A minibinder for a Cytophagales 3'-5' exonuclease

The starting design is a 69-residue helical minibinder that lays its second and third helices against a 3'-5' exonuclease from Cytophagales, possibly one domain of a larger protein.

Target sequence: MYPPSTVKNILFIDIETVSCAPSYEDLADCQKLLWNKKAASLSKTDPEEIRDLFFERAAIYAEFGKVIVIGLGCIKFDHGGEPVLYTHTLSDHHEATLLQKFKNIVEEKYQPENLRFCAHNGKEFDYPYLCRRMLVNGIGLPKALQLTGKKPWEVTHLDTMEMWKFGDKKSFTSLDLLANLFGISSSKSLMDGSQVNHFYYVEKDLASIASYCAQDVVVTAQIYLKLNNWQTIKETSIIFA

Starting design: MRMTRREQLEEIRRRIRAGEPVAHDLQALIREFHAELDRRLASPNPDPEEVAEVRRDLSAAVYLLIFYA

The predicted pose of the binder on its target:
């Protein structure tokens, strides 16, 4: 059973983030003091633990991280009515350039009442992270991300982690676990946050990070389809670009 | 006379600027570029520079689809 044509209005998204600096030692003194307070709130007060926590965890906080990859996916229907999943990744070492490209795409494709983002845990991570980083870079928020003051049920964007809760507020199910449960294959293991920082700052391999991001976009789209009891996209109908 | 991939993309961009519909032709172009990439990768001795060119052109085409359609 094919997904309905309205899925063409969904922009599947995943972001990859890194710490705002290569190491704790590279932070300005005022930033170190602020990070020390954050680390203390996470029960880390030993100097070595504070440094290690920065490299391992700073990327998850928009105040201490930055976006380096934005993965995008959309479903279009071909002449025969077959759904095709197209992916594209935006990546840049310069965060402002990356975020401006993303804004341009969202605003040019924009039909305000129809565009919906879909991300796994996107309502709690991807969407607010993008908003926060755009503001830090002096970039005005696109209309689709003007979420300030909205209640959770007023946000029309989709979140596959939220969709899996079914009222269980304490459910926090990883993308990898859902993919395994539904038999959705990936050609690679999921990258965790400490691996992204390592690939970016140590391996200097932005291309691999972008590739993993594109794979997560595909997995998110396939899970979204499964959560709606719709047929997934055939592997031969997935275009990685 | 056969257009290059770059010329095909520039014609799509011209049509977008003119407000002409492109989605169908762009999907077809993406299929052609993807098939060419698959053919080159299946070759026993693919030229990495030519593969990279096809990948860039495919990426540009998909970018236009996401942006325009």
């Amino acid at each position: 059973m094919y997904p309905p044509s309205t899925v063409k209005n969904i922009l599947f998204i995943d972001i990859e983030t890194v710490s705002c600096a290569p190491s704790y030692e590279d932070l300005a003194d005022c930033q170190k003091l602020l990070w020390n307070k954050k680390a203390a709130s996470l029960s880390k007060t030993d100097p070595e633990e504070i440094r290690d926590l920065f490299f391992e965890r700073a990327a998850i906080y928009a105040e201490f991280g930055k976006v380096i990859v934005i993965g995008l996916g959309c479903i279009k229907f071909d002449h025969g009515g077959e759904p095709v999943l197209y992916t594209h990744t935006l990546s840049d070492h310069h965060e402002a350039t990356l975020l401006q490209k993303f804004k341009n795409i969202v605003e040019e494709k924009y039909q305000p009442e129809n565009l919906r983002f879909c991300a796994h845990n996107g309502k709690e991570f991807d969407y607010p992270y993008l908003c926060r980083r755009m503001l830090v870079n002096g970039i005005g928020l696109p209309k689709a991300l003007q979420l300030t003051g909205k209640k959770p049920w007023e946000v029309t964007h989709l979140d596959t982690m939220e969709m899996w809760k079914f009222g269980d507020k304490k459910s926090f199910t990883s993308l990898d676990l859902l993919a395994n449960l539904f038999g959705i294959s990936s050609s690679k293991s999921l990258m965790d946050g400490s691996q992204v920082n390592h690939f970016y700052y140590v391996e200097k391999d932005l291309a691999s990070i972008a590739s993993y991001c594109a794979q997560d976009v595909v997995v998110t789209a396939q899970i979204y389809l499964k959560l709606n009891n719709w047929q997934t996209i055939k592997e031969t109908s997935i275009i990685f670009a | 006379m056969r257009m290059t991939r770059r010329e095909q993309l520039e014609e799509i961009r011209r049509r977008i600027r003119a407000g002409e519909p492109v989605a169908h032709d762009l999907q077809a172009l993406i299929r052609e570029f993807h098939a060419e990439l698959d053919r080159r990768l299946a070759s026993p001795n693919p030229d990495p520079e030519e593969v990279a060119e096809v990948r860039r052109d495919l990426s540009a085409a998909v970018y236009l689809l996401i942006f325009y359609a």

From helix 2, the binder's His24, Ile30 and His34 meet the target's His79, Tyr86 and Ile239, respectively. On helix 3, Ser59 hydrogen-bonds to the backbone of target Ala241. The binder's Val62, Tyr63, Leu65, Ile66 and Phe67 cover a patch that includes the target's strand residues Tyr86 and His88 and helical Ile105.

All structures and binding outcomes here are predictions, with no measured affinities behind them. Each candidate carries mutations in the binder and is compared with the parent, the best design up to that point.

1. What happens with proline in place of Gln27 and lysine in place of Arg31, both in helix 2? Result: The pair is predicted to be deleterious. Gln27 lightly touches the target's Lys76, Phe77, Asp78 and Tyr86, whereas proline grazes only Tyr86. Lys31 loses arginine's faint contact with target Asp78. Proline may also disturb the helix, but the two effects cannot be separated. The parent stays.

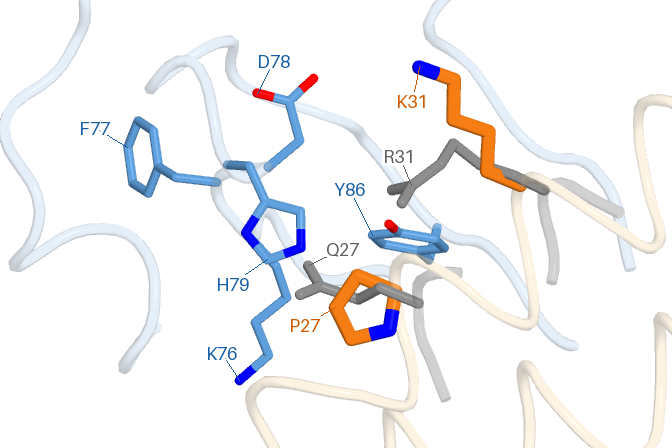
Proline at 27 and lysine at 31 near target Lys76, Asp78 and Tyr86, with old side chains gray, new ones orange and target residues blue. Dashes in these pictures mark polar contacts in a single prediction; the text goes by what most predictions agree on, which may be fewer bonds.

2. How does the binder fare with phenylalanine in place of His24 and asparagine in place of His34, in helix 2? Result: The modelled interaction gets stronger. Phe24 keeps the contact with target His79 and adds Asp78, while Asn34 still rests against Ile239. The binder's Ile66 and Phe67 also gain target Tyr86 and Lys109, respectively. A nonpolar ring may cover the His79 loop better, though neither mutation is tested alone. This becomes the parent.

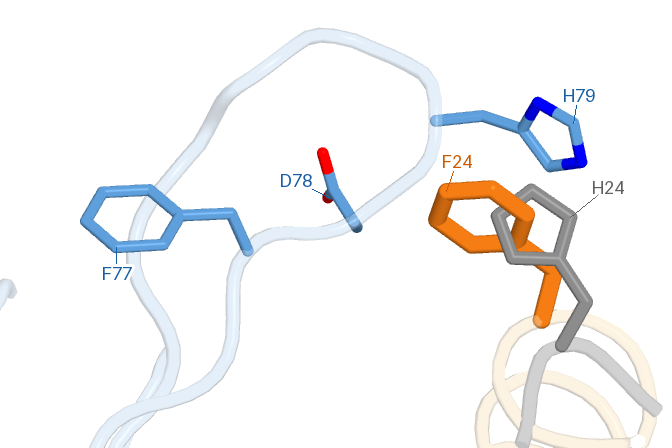
Phenylalanine replacing His24 beside target Phe77, Asp78 and His79.

3. What is the effect of leucine in place of Ser59, in helix 3? Result: This candidate is expected to be a weaker binder. Serine's hydrogen bond to the target's Ala241 backbone gives way to packing against His88 and Ala241. Although the binder's Gln27 gains a hydrogen bond to target Tyr86, leucine may be too bulky here. Ser59 is retained.

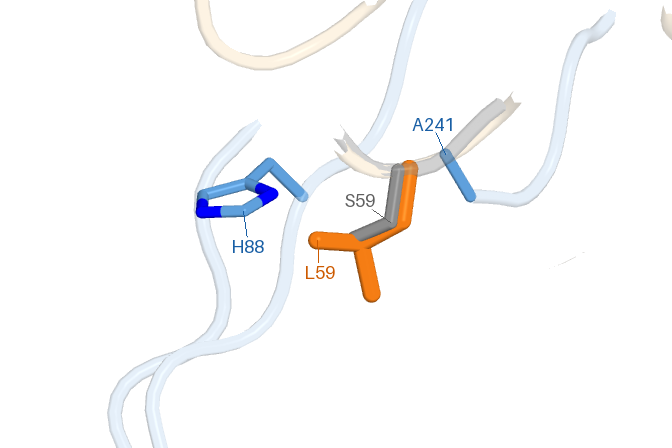
Leucine replacing Ser59 near target His88 and Ala241.

4. What follows from tryptophan in place of Phe24 and leucine in place of Ala69, the binder's last residue? Result: The modelled interaction gets weaker, and the parent stands. Tryptophan meets the same target residues as phenylalanine, Asp78 and His79, and leucine only brushes Lys76, as alanine does. The contacts do not explain the loss.

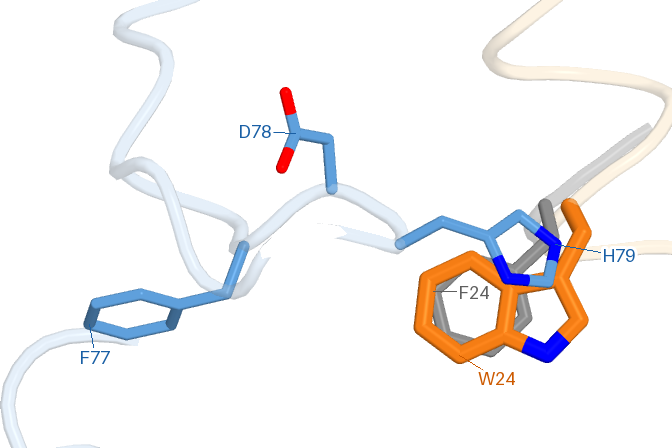
Tryptophan replacing Phe24 beside target Asp78 and His79.

5. How does a candidate with methionine in place of Phe24 and leucine in place of Ile66, in helix 3, compare? Result: The combination is predicted to be neutral. Met24 keeps target His79 but not Asp78. Leu66 keeps target Cys74 and Tyr86 and adds Lys76, while a backbone hydrogen bond to Tyr110 disappears. The binder's Phe67 trades target Leu72 for His88. These hydrophobic swaps may be tolerated individually or may offset each other. Neither is kept.

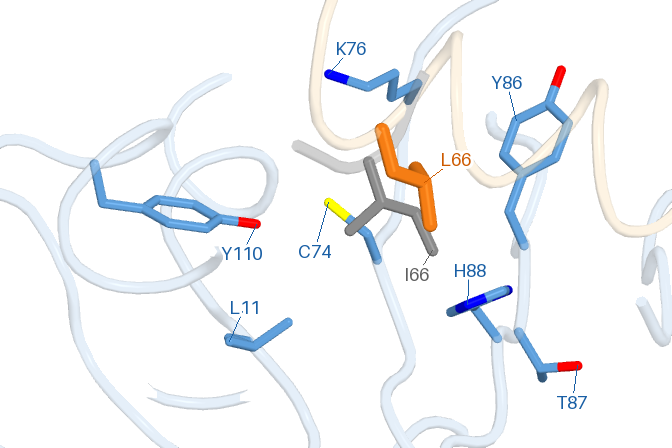
Leucine replacing Ile66 near target Cys74, Lys76, Tyr86 and Tyr110.

6. What about aspartate in place of Asn34, in helix 2, and arginine in place of Leu58, in helix 3? Result: Together they are predicted to be strongly deleterious. In the parent, Asn34 lies against target Ile239, and Leu58 skims Ile239, Phe240 and Ala241. The candidate cannot be placed reliably on the target. Charges beside this nonpolar stretch are a plausible cause, and both mutations are discarded.

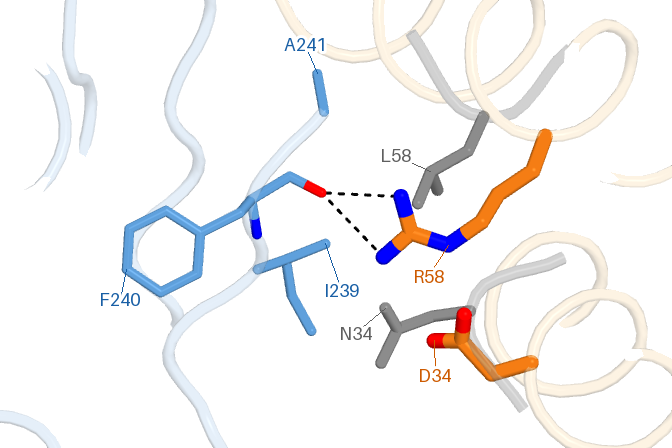
Aspartate at 34 and arginine at 58 with target Ile239, Phe240 and Ala241.

7. What comes of glutamate in place of Phe24 and tyrosine in place of Leu65, in helix 3? Result: A weaker binder is expected. Tyr65 preserves leucine's contacts with target Lys76 and Tyr86 and adds a backbone hydrogen bond to Lys76. Glu24, however, loses target Asp78 and scarcely reaches His79, perhaps because the two acids repel. The binder's Asn34 and Ser59 also let go of target Ile239 and Ala241. The parent is unchanged.

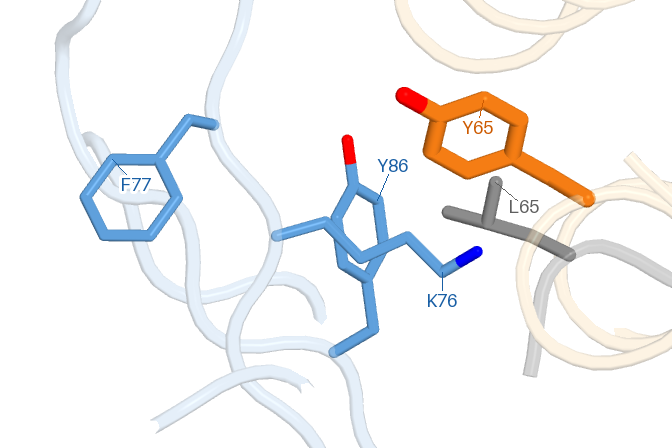
Tyrosine replacing Leu65 beside target Lys76, Phe77 and Tyr86.

8. How does glutamate in place of Pro48, in helix 3, affect the design? Result: The mutation is predicted to be neutral. Neither residue makes lasting contact with the target, which probably explains why the new charge matters so little. Pro48 stays.

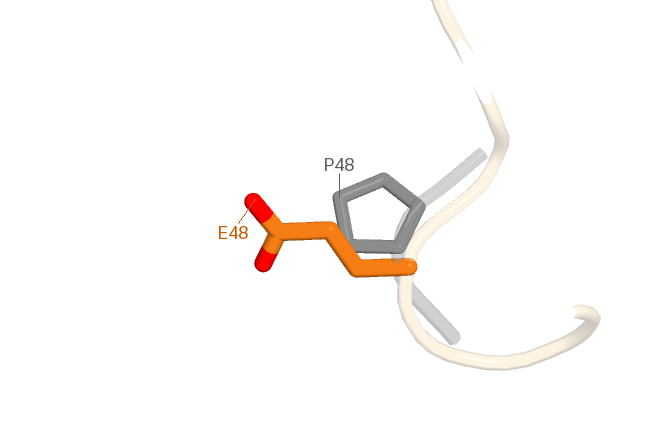
Glutamate replacing Pro48, with no target residue close enough to be drawn.

9. What happens with serine in place of Asn34 and tyrosine in place of Phe67, in helix 3? Result: The modelled interaction weakens. The shorter Ser34 hardly reaches target Ile239. Phe67 sits among the target's Leu72, Ile105, Lys109 and Tyr110; tyrosine keeps only Ile105 of these and hydrogen-bonds to Glu108. Its hydroxyl may draw the ring away from that largely nonpolar site, although serine could share responsibility. Neither mutation is adopted.

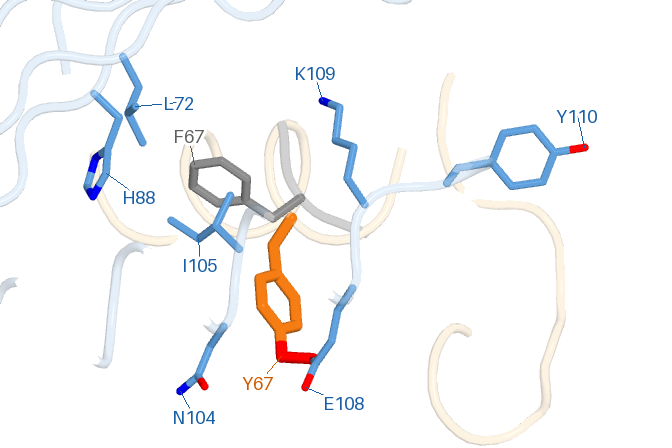
Tyrosine replacing Phe67 near target Leu72, Ile105, Glu108, Lys109 and Tyr110.

10. How does the design respond to serine in place of Phe24 and lysine in place of Ala69? Result: It is expected to be a much weaker binder. Lys69 reaches target Tyr110, but Ser24 gives up Asp78 and only grazes His79. The binder's Ile66 shifts from target Tyr86 to His88, and Phe67 loses Leu72. Reduced packing at 24 may contribute, though it is not isolated. The parent remains.

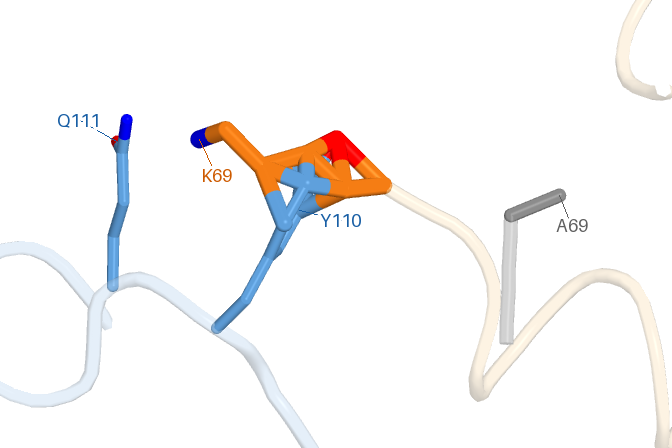
Lysine replacing Ala69 near target Tyr110 and Gln111.

11. What does alanine in place of Ser59 do? Result: The modelled interaction is about the same. Alanine rests against target Ala241 without serine's hydrogen bond, and the binder's Gln27 gains one to target Tyr86. Serine's bond therefore seems dispensable, suggesting that leucine's difficulty here is its size. The parent keeps serine.

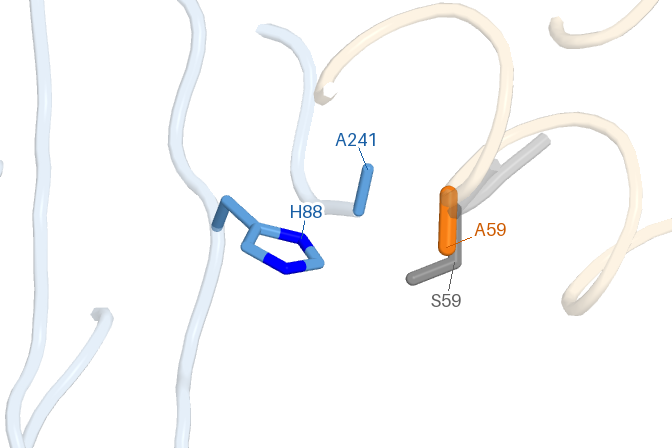
Alanine replacing Ser59 near target His88 and Ala241.

12. What is the outcome of glutamate in place of Ala23, in helix 2, together with alanine in place of Ser59? Result: The pair is predicted to be beneficial. Ala23 has no lasting target contact, whereas Glu23 lightly touches Lys76 and Phe77. Ala59 again meets target Ala241. The binder's Gln27 packs against and hydrogen-bonds to target Tyr86, and Ala69 gains a backbone hydrogen bond to Lys109. Since Ala59 alone is neutral, the gain appears to need Glu23, perhaps through attraction to Lys76. Both enter the new parent.

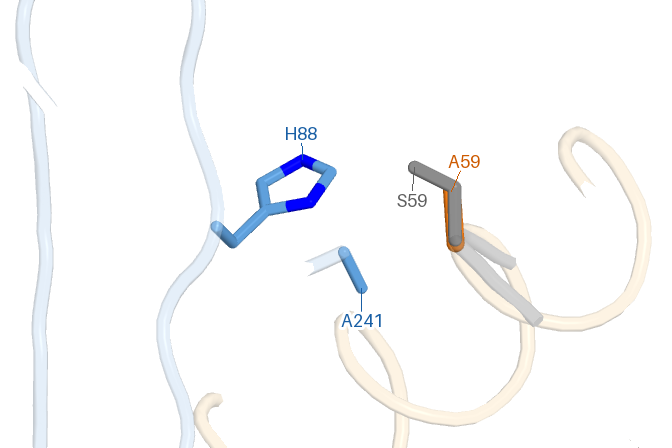
Alanine replacing Ser59, one of this candidate's two mutations, beside target His88 and Ala241.

13. How does glutamine in place of Ile66 fare? Result: It is predicted to be highly deleterious. Isoleucine lies against the target's Cys74 and Tyr86, but with glutamine no dependable binding arrangement emerges. A polar amide probably suits this site poorly, since covering it would cost hydrogen bonds to water. Ile66 is retained.

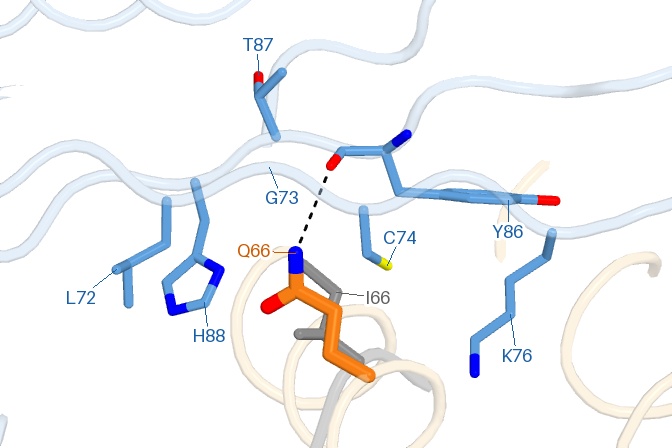
Glutamine replacing Ile66 near target Leu72, Cys74, Tyr86 and His88.

14. What follows from glutamate in place of Phe24 and asparagine in place of Gln27? Result: The modelled interaction gets far weaker, and the candidate's position on the target is uncertain. In the parent, Phe24 covers target Asp78 and His79, while Gln27 hydrogen-bonds to Tyr86 and the Phe77 backbone. Asparagine may be too short for those bonds, and glutamate may be repelled by Asp78. Both are dropped.

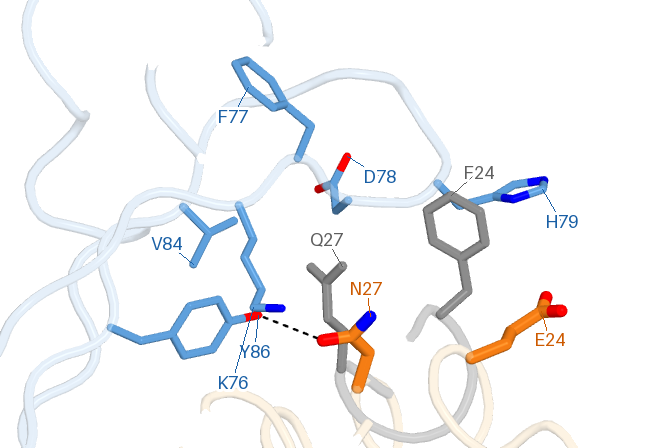
Glutamate at 24 and asparagine at 27 with target Phe77, Asp78, His79 and Tyr86.

15. What about asparagine in place of Gln27 with proline in place of Val62, in helix 3? Result: A far weaker binder is expected. No trustworthy complex is obtained, so the new contacts are unknown. Val62 normally nestles against target Tyr86 and Ala241, and proline could distort the helix that supplies much of the interface. Shortening Gln27 may also contribute. The parent stands.

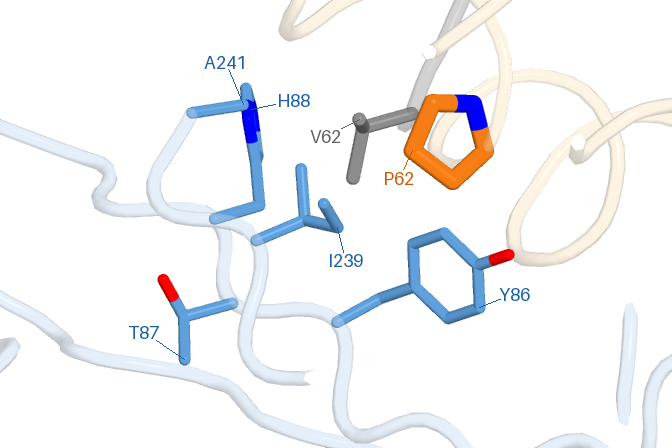
Proline replacing Val62 near target Tyr86 and Ala241, with the candidate laid onto the parent's pose.

16. What is the effect of methionine in place of Ile66? Result: This mutation is predicted to be beneficial. Methionine keeps the target's Cys74 and Tyr86 and extends to Leu72, Gly73, Thr87 and His88. Its long, flexible, nonpolar side chain seems to fit across these strands better than branched isoleucine. The binder's Phe67 and Tyr68 gain target Tyr110 and Lys109, respectively, although Gln27 releases Tyr86 and Ala69 loses its bond to Lys109. This is the new parent.

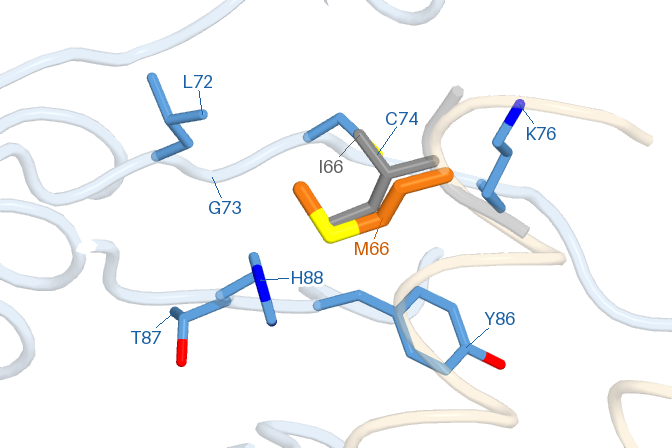
Methionine replacing Ile66 over target Leu72, Gly73, Cys74, Tyr86, Thr87 and His88.

17. How does glutamate in place of Gln27 compare? Result: The modelled interaction becomes much weaker. Glutamate still touches target Asp78 but loses the hydrogen bond to the Phe77 backbone. The binder's Phe24 also loses target Asp78 and His79, and Leu65 loses Lys76. The side chains have nearly the same shape, so the likely causes are the missing amide donor and a negative charge beside Asp78. Gln27 stays.

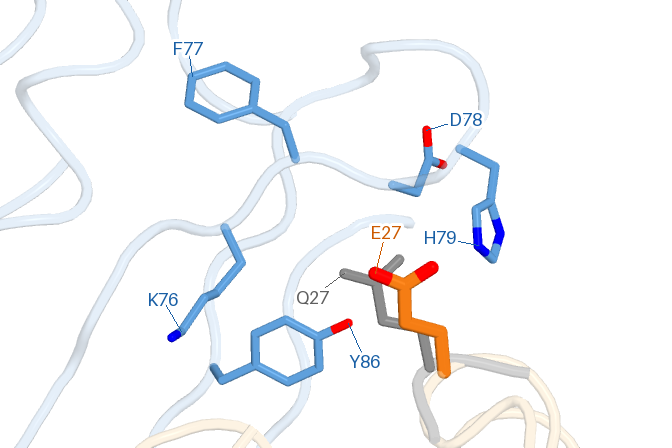
Glutamate replacing Gln27 beside target Phe77, Asp78 and His79.

18. What comes of tyrosine in place of Gln27 and methionine in place of Phe67? Result: The candidate is expected to be a weaker binder. Tyr27 lies against target Lys76 and Tyr86 without the hydrogen bond to Phe77. Met67 keeps target Ile105 but exchanges Lys109 and Tyr110 for Glu108. The binder's Leu65 and Met66 also lose target Lys76 and Tyr86, respectively. Either mutation could be responsible, and neither is kept.

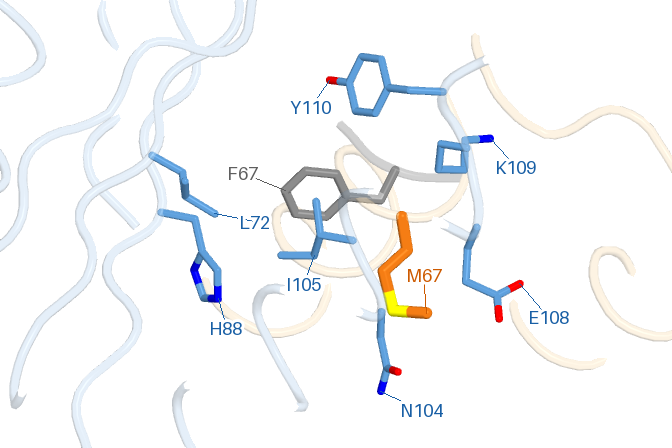
Methionine replacing Phe67 near target Ile105, Glu108, Lys109 and Tyr110.

The best design overall is candidate 16, carrying Glu23, Phe24, Asn34, Ala59 and Met66. It is expected to be a much stronger binder than the starting design, and its interface is modelled with confidence.

Final design: MRMTRREQLEEIRRRIRAGEPVEFDLQALIREFNAELDRRLASPNPDPEEVAEVRRDLAAAVYLLMFYA

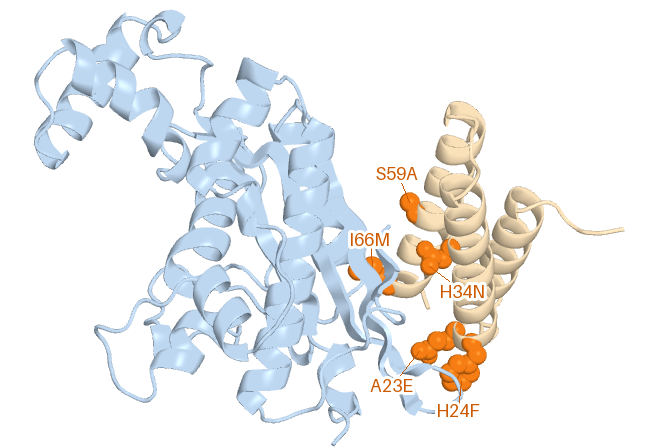
The final complex, with the target pale blue, the binder pale orange and side chains that differ from the start as orange spheres.

For this target, the predictions favor a hydrophobic face on binder helix 3. Methionine does best among the residues tried at 66, spanning the target strands around Cys74 and Tyr86. The binder's Ile30, Val62 and Leu65 also surround target Tyr86, Tyr63 meets His88 and Ile105, and Phe67 and Tyr68 engage the region around Lys109. Position 59 appears to need a small side chain beside target Ala241.

On helix 2, the predictions favor glutamine at 27, hydrogen-bonded to the target's Phe77 backbone, and glutamate at 23 near Lys76, at least alongside Ala59. Phenylalanine is the favored choice at 24, against target Asp78 and His79, though that evidence comes from paired mutations.

The clearest things to avoid, by these predictions, are polar glutamine at 66, acidic glutamate at 27 and bulky leucine at 59. Paired mutations also caution against small or acidic residues at 24, replacing Phe67, charges near target Ile239, and prolines within the contacting parts of the helices.